# Reshaping a nanobody against a Ferrimonas Hpt domain

The target is an Hpt domain-containing protein from Ferrimonas, possibly just one domain of it.

Target sequence: MAVILNETCIDNLAADAGEDLLGELITVFIDEMEHRQEQVREANVMGQYQELAHSIKGSALTFGADALAEIAKEIEHRSKDQDQEVTAKLPELELCLKQTREQYQNYLNKLP

Starting nanobody: QVQLQESGGGLVQAGGSLRLSCAASRSDFRIYIANWYRQPPGMQRELVATILPDDSTKYADSVKGRFTISRDRARNTVYLQMNSLKPEDTGVYYCNAFAHNRYSGRYDFYWGQGTQVTVSS

The two are predicted to dock like this:
């Protein structure tokens, strides 16, 4: 079962950025996920699902949001294949976006 | 691959000014956070200035009040205005940016190759 927040990925980001910038990186991610959640609610065509899923997957992989990346990967693939059943997956994506934002916000709040 | 390119370095007398620029090589590359680092001769690279997504800024104590980081979002370019330069400001200055790659959808840190700043007494 994929984790919501992979601390190894976060540790690697902290090593690259320096500890002082980690909070700002996580804030970039949280703000993007909030924006994506709105876009998912407004999307209504396969091309939009594909583009949103591709972007969410890329960001999730960067920040170690492995559970979110898995769902986004599935939606991206189904959208490319014109699989109309992908719309049944969108509520799961919205829930995972919410859970991911909450976990990353909690992590951010615990930083020194 | 996307690269950052610094420019504006050179030789200047103490008390002088220089303006460094850092431009992304491609327009499909969006900078969120930018940093200027410097590496003085024989020393480790050190953080000098940071500009955050909301354009707020942070500076090392050694440059506060003398250096100003800024950006032009339309040109996808970051600047470092360096005033009241001292010999101890001598070093190679590197641009570093946390940026989004539109093709992969991923964020990453990118580095420039550096530009030499030499401040003579």
């Amino acid at each position: 079962m994929a984790v919501i927040l992979n601390e190894t990925c976060i540790d690697n980001l902290a090593a690259d950025a320096g500890e002082d910038l980690l909070g700002e990186l996580i804030t970039v991610f949280i703000d993007e996920m909030e924006h994506r959640q709105e876009q998912v609610r407004e999307a209504n065509v396969m091309g939009q699902y594909q583009e949103l899923a591709h972007s969410i997957k890329g960001s999730a992989l960067t920040f170690g949001a492995d559970a979110l990346a898995e769902i986004a990967k599935e939606i991206e693939h189904r959208s490319k294949d014109q699989d109309q059943e992908v719309t049944a997956k969108l509520p799961e994506l919205e829930l995972c976006l919410k859970q991911t934002r909450e976990q990353y916000q909690n992590y951010l709040n615990k930083l020194p | 691959q996307v690269q950052l390119q610094e420019s504006g370095g050179g030789l200047v007398q103490a008390g002088g000014s220089l303006r460094l620029s850092c431009a992304a090589s491609r327009s499909d590359f969006r900078i969120y956070i930018a940093n200027w680092y410097r590496q003085p001769p024989g020393m480790q690279r050190e953080l000098v200035a940071t500009i955050l997504p909301d354009d707020s800024t942070k500076y090392a104590d050694s440059v506060k009040g003398r250096f100003t980081i800024s950006r032009d979002r339309a040109r996808n370019t970051v600047y470092l205005q360096m005033n009241s330069l001292k010999p101890e400001d001598t070093g190679v200055y590197y641009c570093n940016a946390f940026a989004h790659n539109r093709y992969s959808g991923r964020y990453d840190f990118y580095w420039g190759q550096g530009t030499q700043v030499t401040v003579s007494s």

Every structure and binding outcome here is a computational prediction, and none comes from an assay. Numbering runs sequentially along each chain, not by an antibody scheme.

The nanobody lies against the target's helices, mainly through CDR3. Its Phe98, Tyr107 and Phe109 cover a largely hydrophobic patch that includes target Leu25, Val28 and Phe63, while the loop's backbone hydrogen-bonds to target His54, Ser59 and Thr62. From CDR1 and CDR2, Tyr32 rests on target Val28, and Ile33 and Leu52 on target Glu24.

All substitutions are in the nanobody. Each mutant is built from and compared with the reference, the best design so far.

## 1. Phe98Tyr

What does a hydroxyl do on Phe98, which packs against target Leu25 and Phe63?

The mutant is predicted to bind far more weakly, and no reliable binding pose emerges. This greasy site probably has neither room nor a hydrogen-bond partner for the hydroxyl.

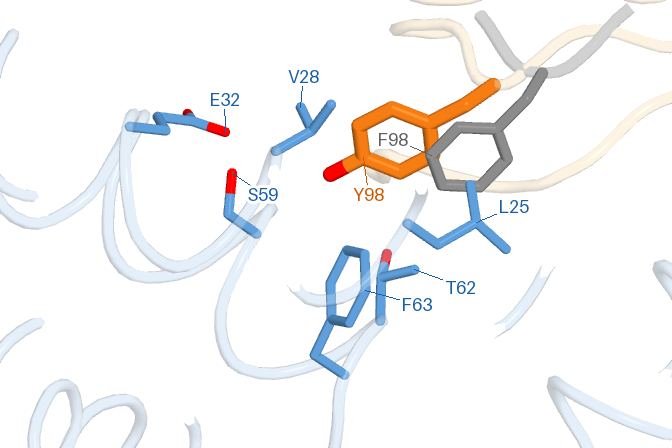
Phe98Tyr near target Leu25 and Phe63, with the old side chain gray, the new one orange and target residues blue. Throughout, dashed lines are the polar contacts of just the one model drawn; some don't hold up in repeat predictions, and the text doesn't count them.

## 2. Leu52Gly

What happens when Leu52, which leans on target Glu24 from CDR2, loses its side chain?

Predicted affinity is much lower, and the complex cannot be modelled with confidence. Glycine probably leaves a gap in the packing and may also loosen CDR2.

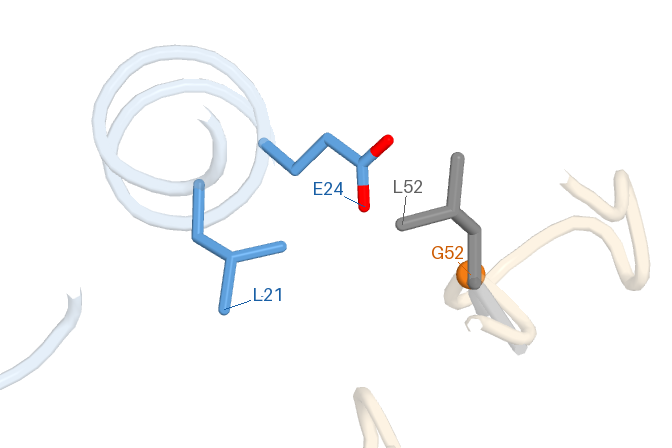
Leu52Gly with target Leu21 and Glu24.

## 3. Arg106Gly

Arg106 lies across target Gly58 and Leu61, so how does glycine compare?

The substitution is predicted to be neutral, and the reference stays. Gly106 only grazes target Gly58, Ser59 and Thr62. Either the arginine's packing adds little, or glycine's backbone freedom compensates for its loss.

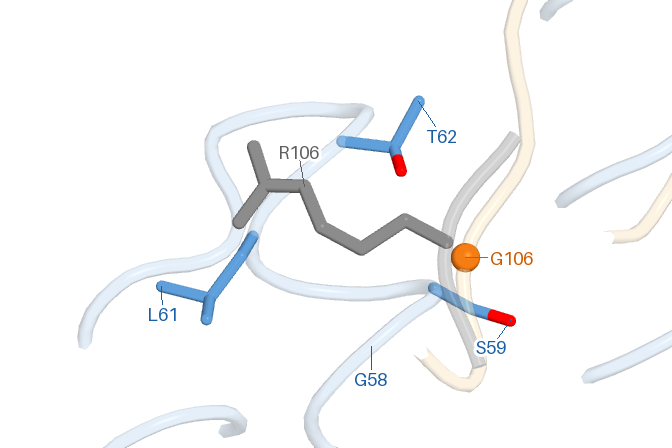
Arg106Gly with target Gly58, Ser59, Leu61 and Thr62.

## 4. Thr50Leu

Thr50 in CDR2 just brushes target Leu21. What does a larger, hydrophobic side chain do here?

It is predicted to be highly damaging, leaving no dependable pose. The light contact may mark a tight space where leucine crowds its neighbours.

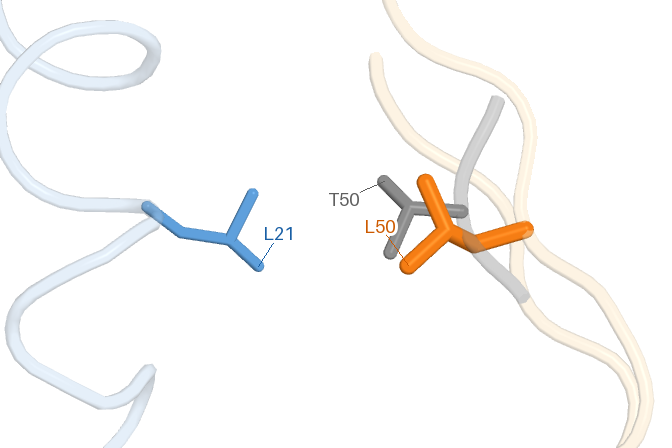
Thr50Leu beside target Leu21.

## 5. Tyr103Ser

Tyr103 hydrogen-bonds to target His54 through its backbone. How does serine fare in its place?

Predicted affinity is lower. Ser103 keeps the bond, so the contacts do not explain the drop. The ring may help shape CDR3.

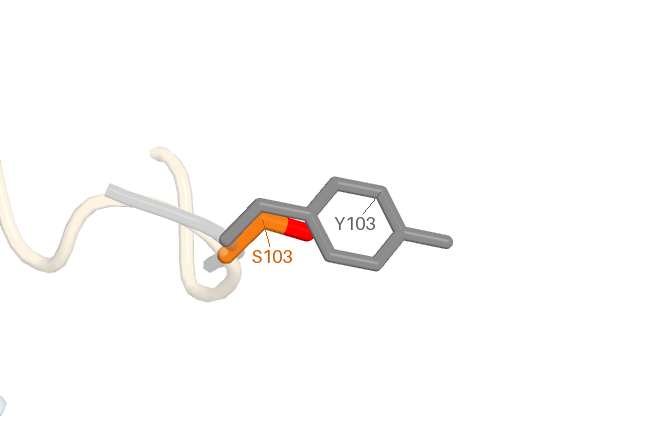
Tyr103Ser, with no target residue close enough to draw.

## 6. Arg106Ser

What if Arg106, resting on target Gly58 and Leu61, becomes serine?

This is predicted to be strongly deleterious. Ser106 packs only on target Gly58. Glycine also gave up the Leu61 contact and was tolerated, so that loss alone is not the explanation. Serine may offer neither arginine's reach nor glycine's flexibility.

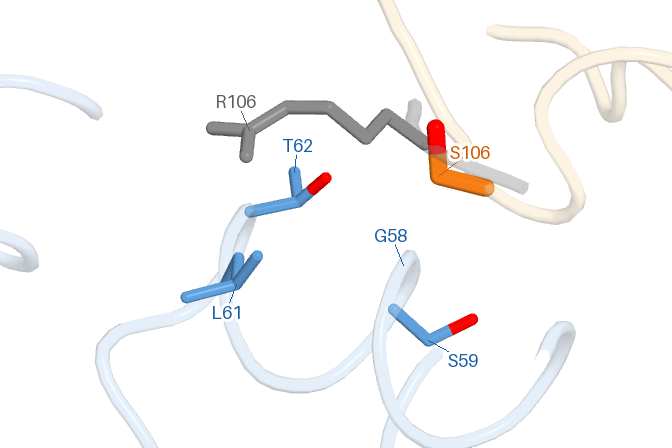
Arg106Ser with target Gly58, Ser59, Leu61 and Thr62.

## 7. Asp54Asn/Lys58Arg/Tyr103Ile/Arg106Leu

How do these substitutions act together? The nanobody's Asp54 has no steady target contact, and its Lys58 skims target Asp20 and Glu24. Tyr103 bonds to target His54, and Arg106 packs on target Gly58 and Leu61.

The mutant is predicted to bind much more weakly. Arg58 forms a salt bridge with target Glu24, Phe98 gains target Val28, Ile103 keeps the backbone bond, and Asn54 stays out of contact. However, Leu106 misses target Leu61, and Gly105 loses its backbone bond to target Ser59. CDR3 may be less well seated, though no single substitution can be blamed.

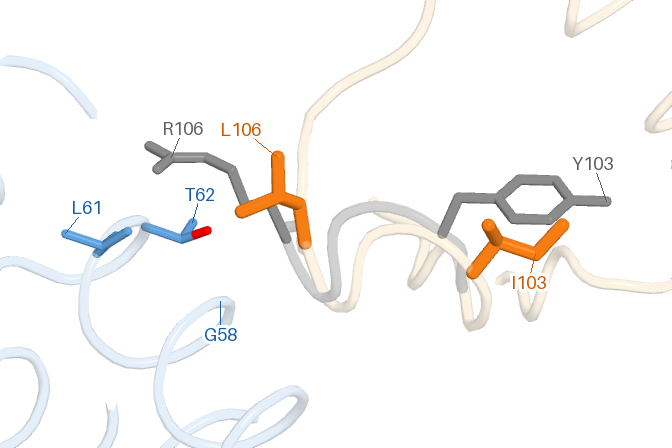
Arg106Leu and Tyr103Ile with target Gly58, Leu61 and Thr62.

## 8. Tyr32Gln

What comes of putting glutamine at CDR1's Tyr32, which packs on target Val28?

The substitution is predicted to be beneficial, and this mutant becomes the reference. Gln32 touches the same valine, so the contacts leave the gain unexplained. A slimmer, flexible side chain may fit more easily.

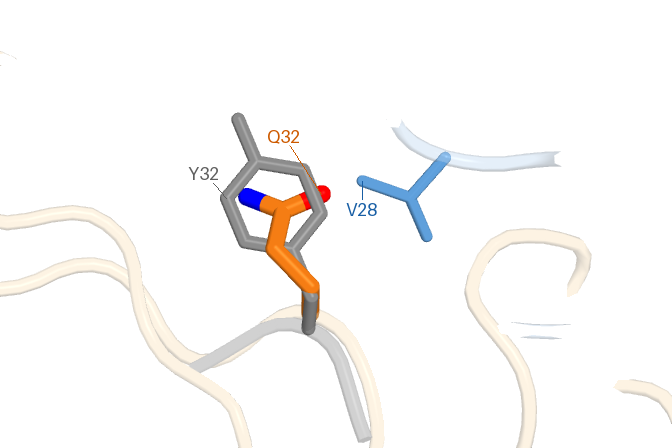
Tyr32Gln against target Val28.

## 9. Thr50Tyr/Phe98Met/Arg106Ile/Tyr107Ser

What does this combination do? Thr50 grazes target Leu21, Phe98 packs on target Leu25 and Phe63, and Arg106 on target Gly58 and Leu61. Tyr107 spans target Val28, Glu32, Ser59, Thr62 and Phe63, hydrogen-bonding to Glu32 and, through its backbone, to Thr62.

Predicted affinity is far lower, with no trustworthy pose. Losing the central aromatic rings is a plausible cause, but so is added bulk at position 50, and the effects cannot be separated.

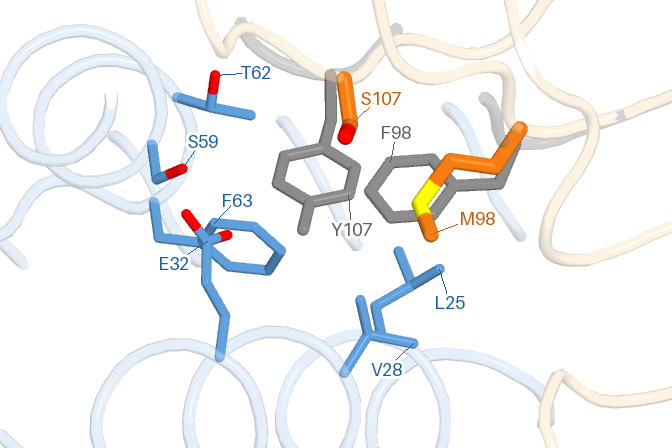
Tyr107Ser and Phe98Met laid onto the earlier design's pose, with target Leu25, Val28, Glu32, Ser59, Thr62 and Phe63.

## 10. Phe109Tyr

In the current reference, Phe109 packs on target Ala17, Leu21 and Leu25. How does tyrosine compare?

It is predicted to be deleterious. Tyr109 keeps target Ala17 and Leu25 but loses Leu21, suggesting that the hydroxyl nudges the ring out of its nonpolar seat.

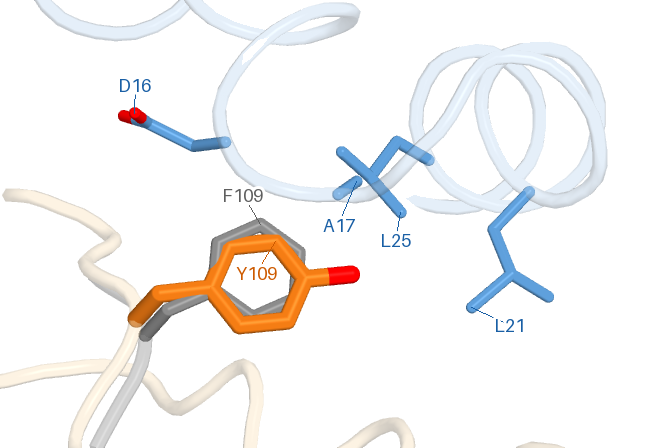
Phe109Tyr with target Asp16, Ala17, Leu21 and Leu25.

## 11. Asp108Ala

Asp108 sits between Tyr107 and Phe109 in CDR3 and has no steady target contact. What does alanine do there?

The mutant is predicted to bind more tightly and becomes the reference, carrying Tyr32Gln with it. Ala108 makes no steady contact either, so the effect is presumably indirect. Removing a negative charge may ease repulsion from this acidic target face, or let the loop settle.

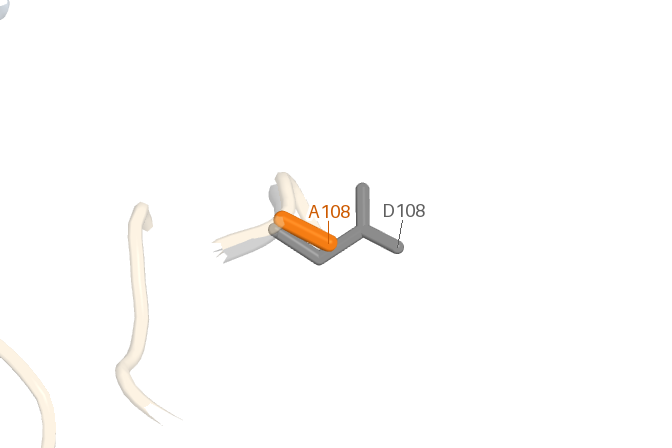
Asp108Ala, with no target residue near enough to draw.

## 12. Asp28Ser/Phe29Leu/Lys58Arg/Gly105Ala

What follows from altering all three CDRs at once? The nanobody's Asp28 and Phe29 have no lasting target contacts, its Lys58 lightly touches target Glu24, and Gly105 hydrogen-bonds to target Ser59 through its backbone.

The set is predicted to be advantageous, and all four substitutions join the reference. Ser28 and Leu29 remain out of contact, while Arg58 forms a salt bridge with target Glu24. Ala105 keeps the backbone-to-backbone bond with target Ser59 and adds packing on target His54 and Ser55. Both new interactions may help, but neither is tested alone, and the same bridge appeared in mutant 7.

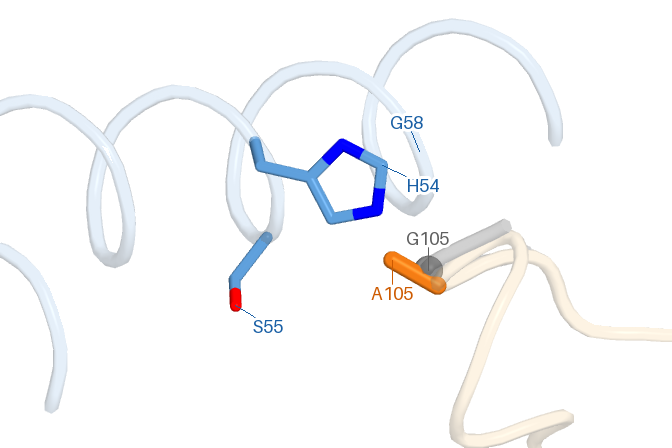
Gly105Ala with target His54, Ser55 and Gly58.

## 13. Ser104Tyr

Ser104 makes only glancing contact with target His54 and Gly58. How does an aromatic ring fare here?

Predicted affinity is sharply lower. Tyr104 finds no steady contact, and Tyr103 loses its bond to target His54. Ala105 also loses target Ser55 and Ile33 loses target Leu21, although Gln32 regains a lapsed contact with target Val28. The bulky ring probably displaces the loop.

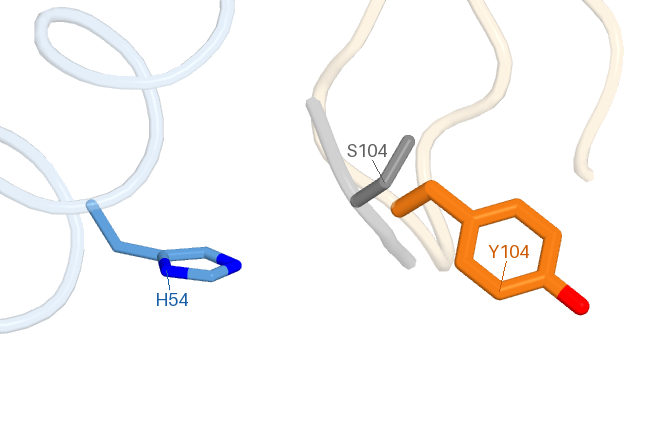
Ser104Tyr near target His54.

## 14. Tyr103Gly

What if Tyr103, bonded to target His54 by its backbone, has no side chain at all?

The mutant is predicted to bind more weakly. As with serine, the bond survives, again suggesting that tyrosine contributes indirectly, perhaps by steadying the loop.

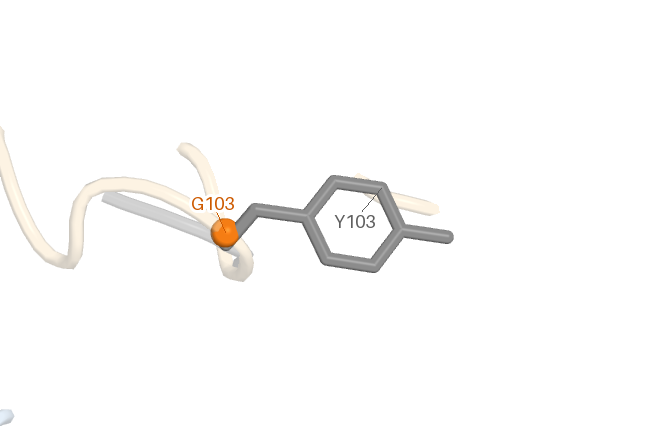
Tyr103Gly, with no target residue within drawing range.

## 15. Asn35Leu/Tyr103Asp/Tyr107Phe/Phe109Arg

What is the joint effect of these substitutions? Asn35 brushes target Leu21, and Tyr103 bonds to target His54. Tyr107 covers the patch around target Val28 and Phe63 while bonding to Glu32 and Thr62, and Phe109 packs on target Asp16, Ala17 and Leu25.

Together they are predicted to be severely damaging, and no convincing pose is found. Phe107 lacks the hydroxyl for bonding to target Glu32, and Arg109 brings charge to a mostly nonpolar site. Either could contribute, as could the other two substitutions.

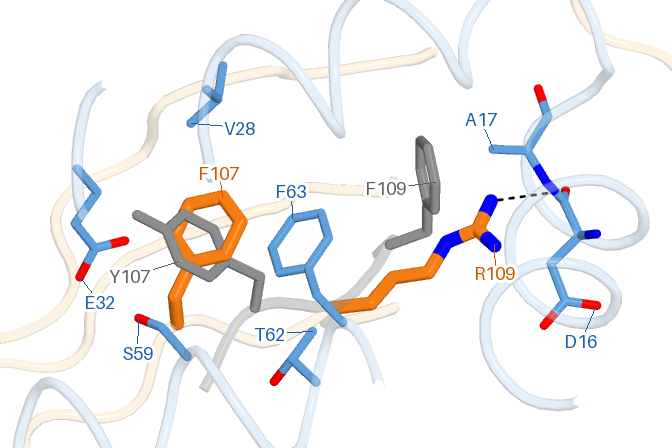
Tyr107Phe and Phe109Arg with target Asp16, Ala17, Val28, Glu32, Thr62 and Phe63.

## 16. Ile33Arg

Ile33 in CDR1 now packs on target Leu21 and Glu24. What does a positive charge do here?

Predicted affinity is much lower, and the model settles on no reliable pose. Despite the nearby glutamate, the site probably needs compact hydrophobic packing that a long, charged side chain cannot supply.

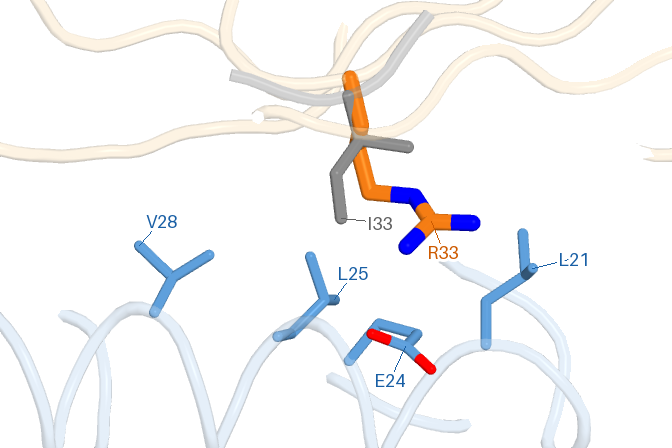
Ile33Arg with target Leu21, Glu24, Leu25 and Val28.

## What this target wants from a binder

The best design is mutant 12, which carries Asp28Ser/Phe29Leu/Tyr32Gln/Lys58Arg/Gly105Ala/Asp108Ala. It is predicted to bind far more tightly than the starting nanobody, with a confidently modelled interface.

Final nanobody: QVQLQESGGGLVQAGGSLRLSCAASRSSLRIQIANWYRQPPGMQRELVATILPDDSTRYADSVKGRFTISRDRARNTVYLQMNSLKPEDTGVYYCNAFAHNRYSARYAFYWGQGTQVTVSS

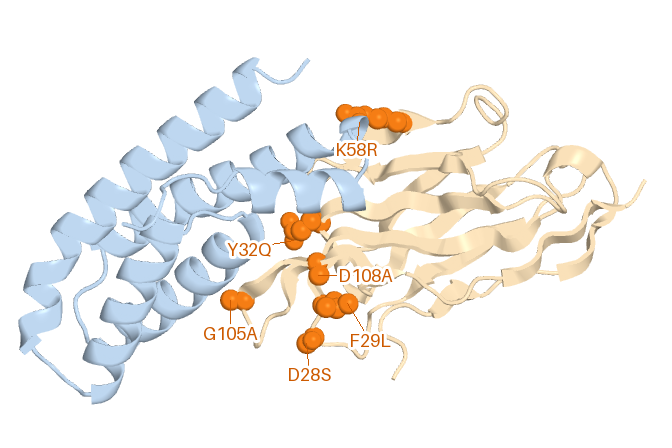
The final complex, with the target pale blue, the nanobody pale orange and side chains that differ from the start as orange spheres.

The predictions favor keeping the aromatic core: phenylalanine at 98 and 109, against target Leu25 and its neighbours, and Tyr107 reaching target Glu32, although position 107 was never changed alone. Hydrophobic Ile33 and Leu52 suit the surface around target Glu24.

Along the target helix bearing His54 and Ser59, they favor a loop that preserves its backbone hydrogen bonds, with tyrosine at 103, a small residue at 104, and arginine or glycine at 106. Predicted gains come from glutamine at 32, alanine at 108, and the set that includes Arg58 and Ala105.

They disfavor hydroxyls on the core phenylalanines, extra bulk at 50 or 104, arginine at 33, serine at 106, and small replacements for Leu52 or Tyr103.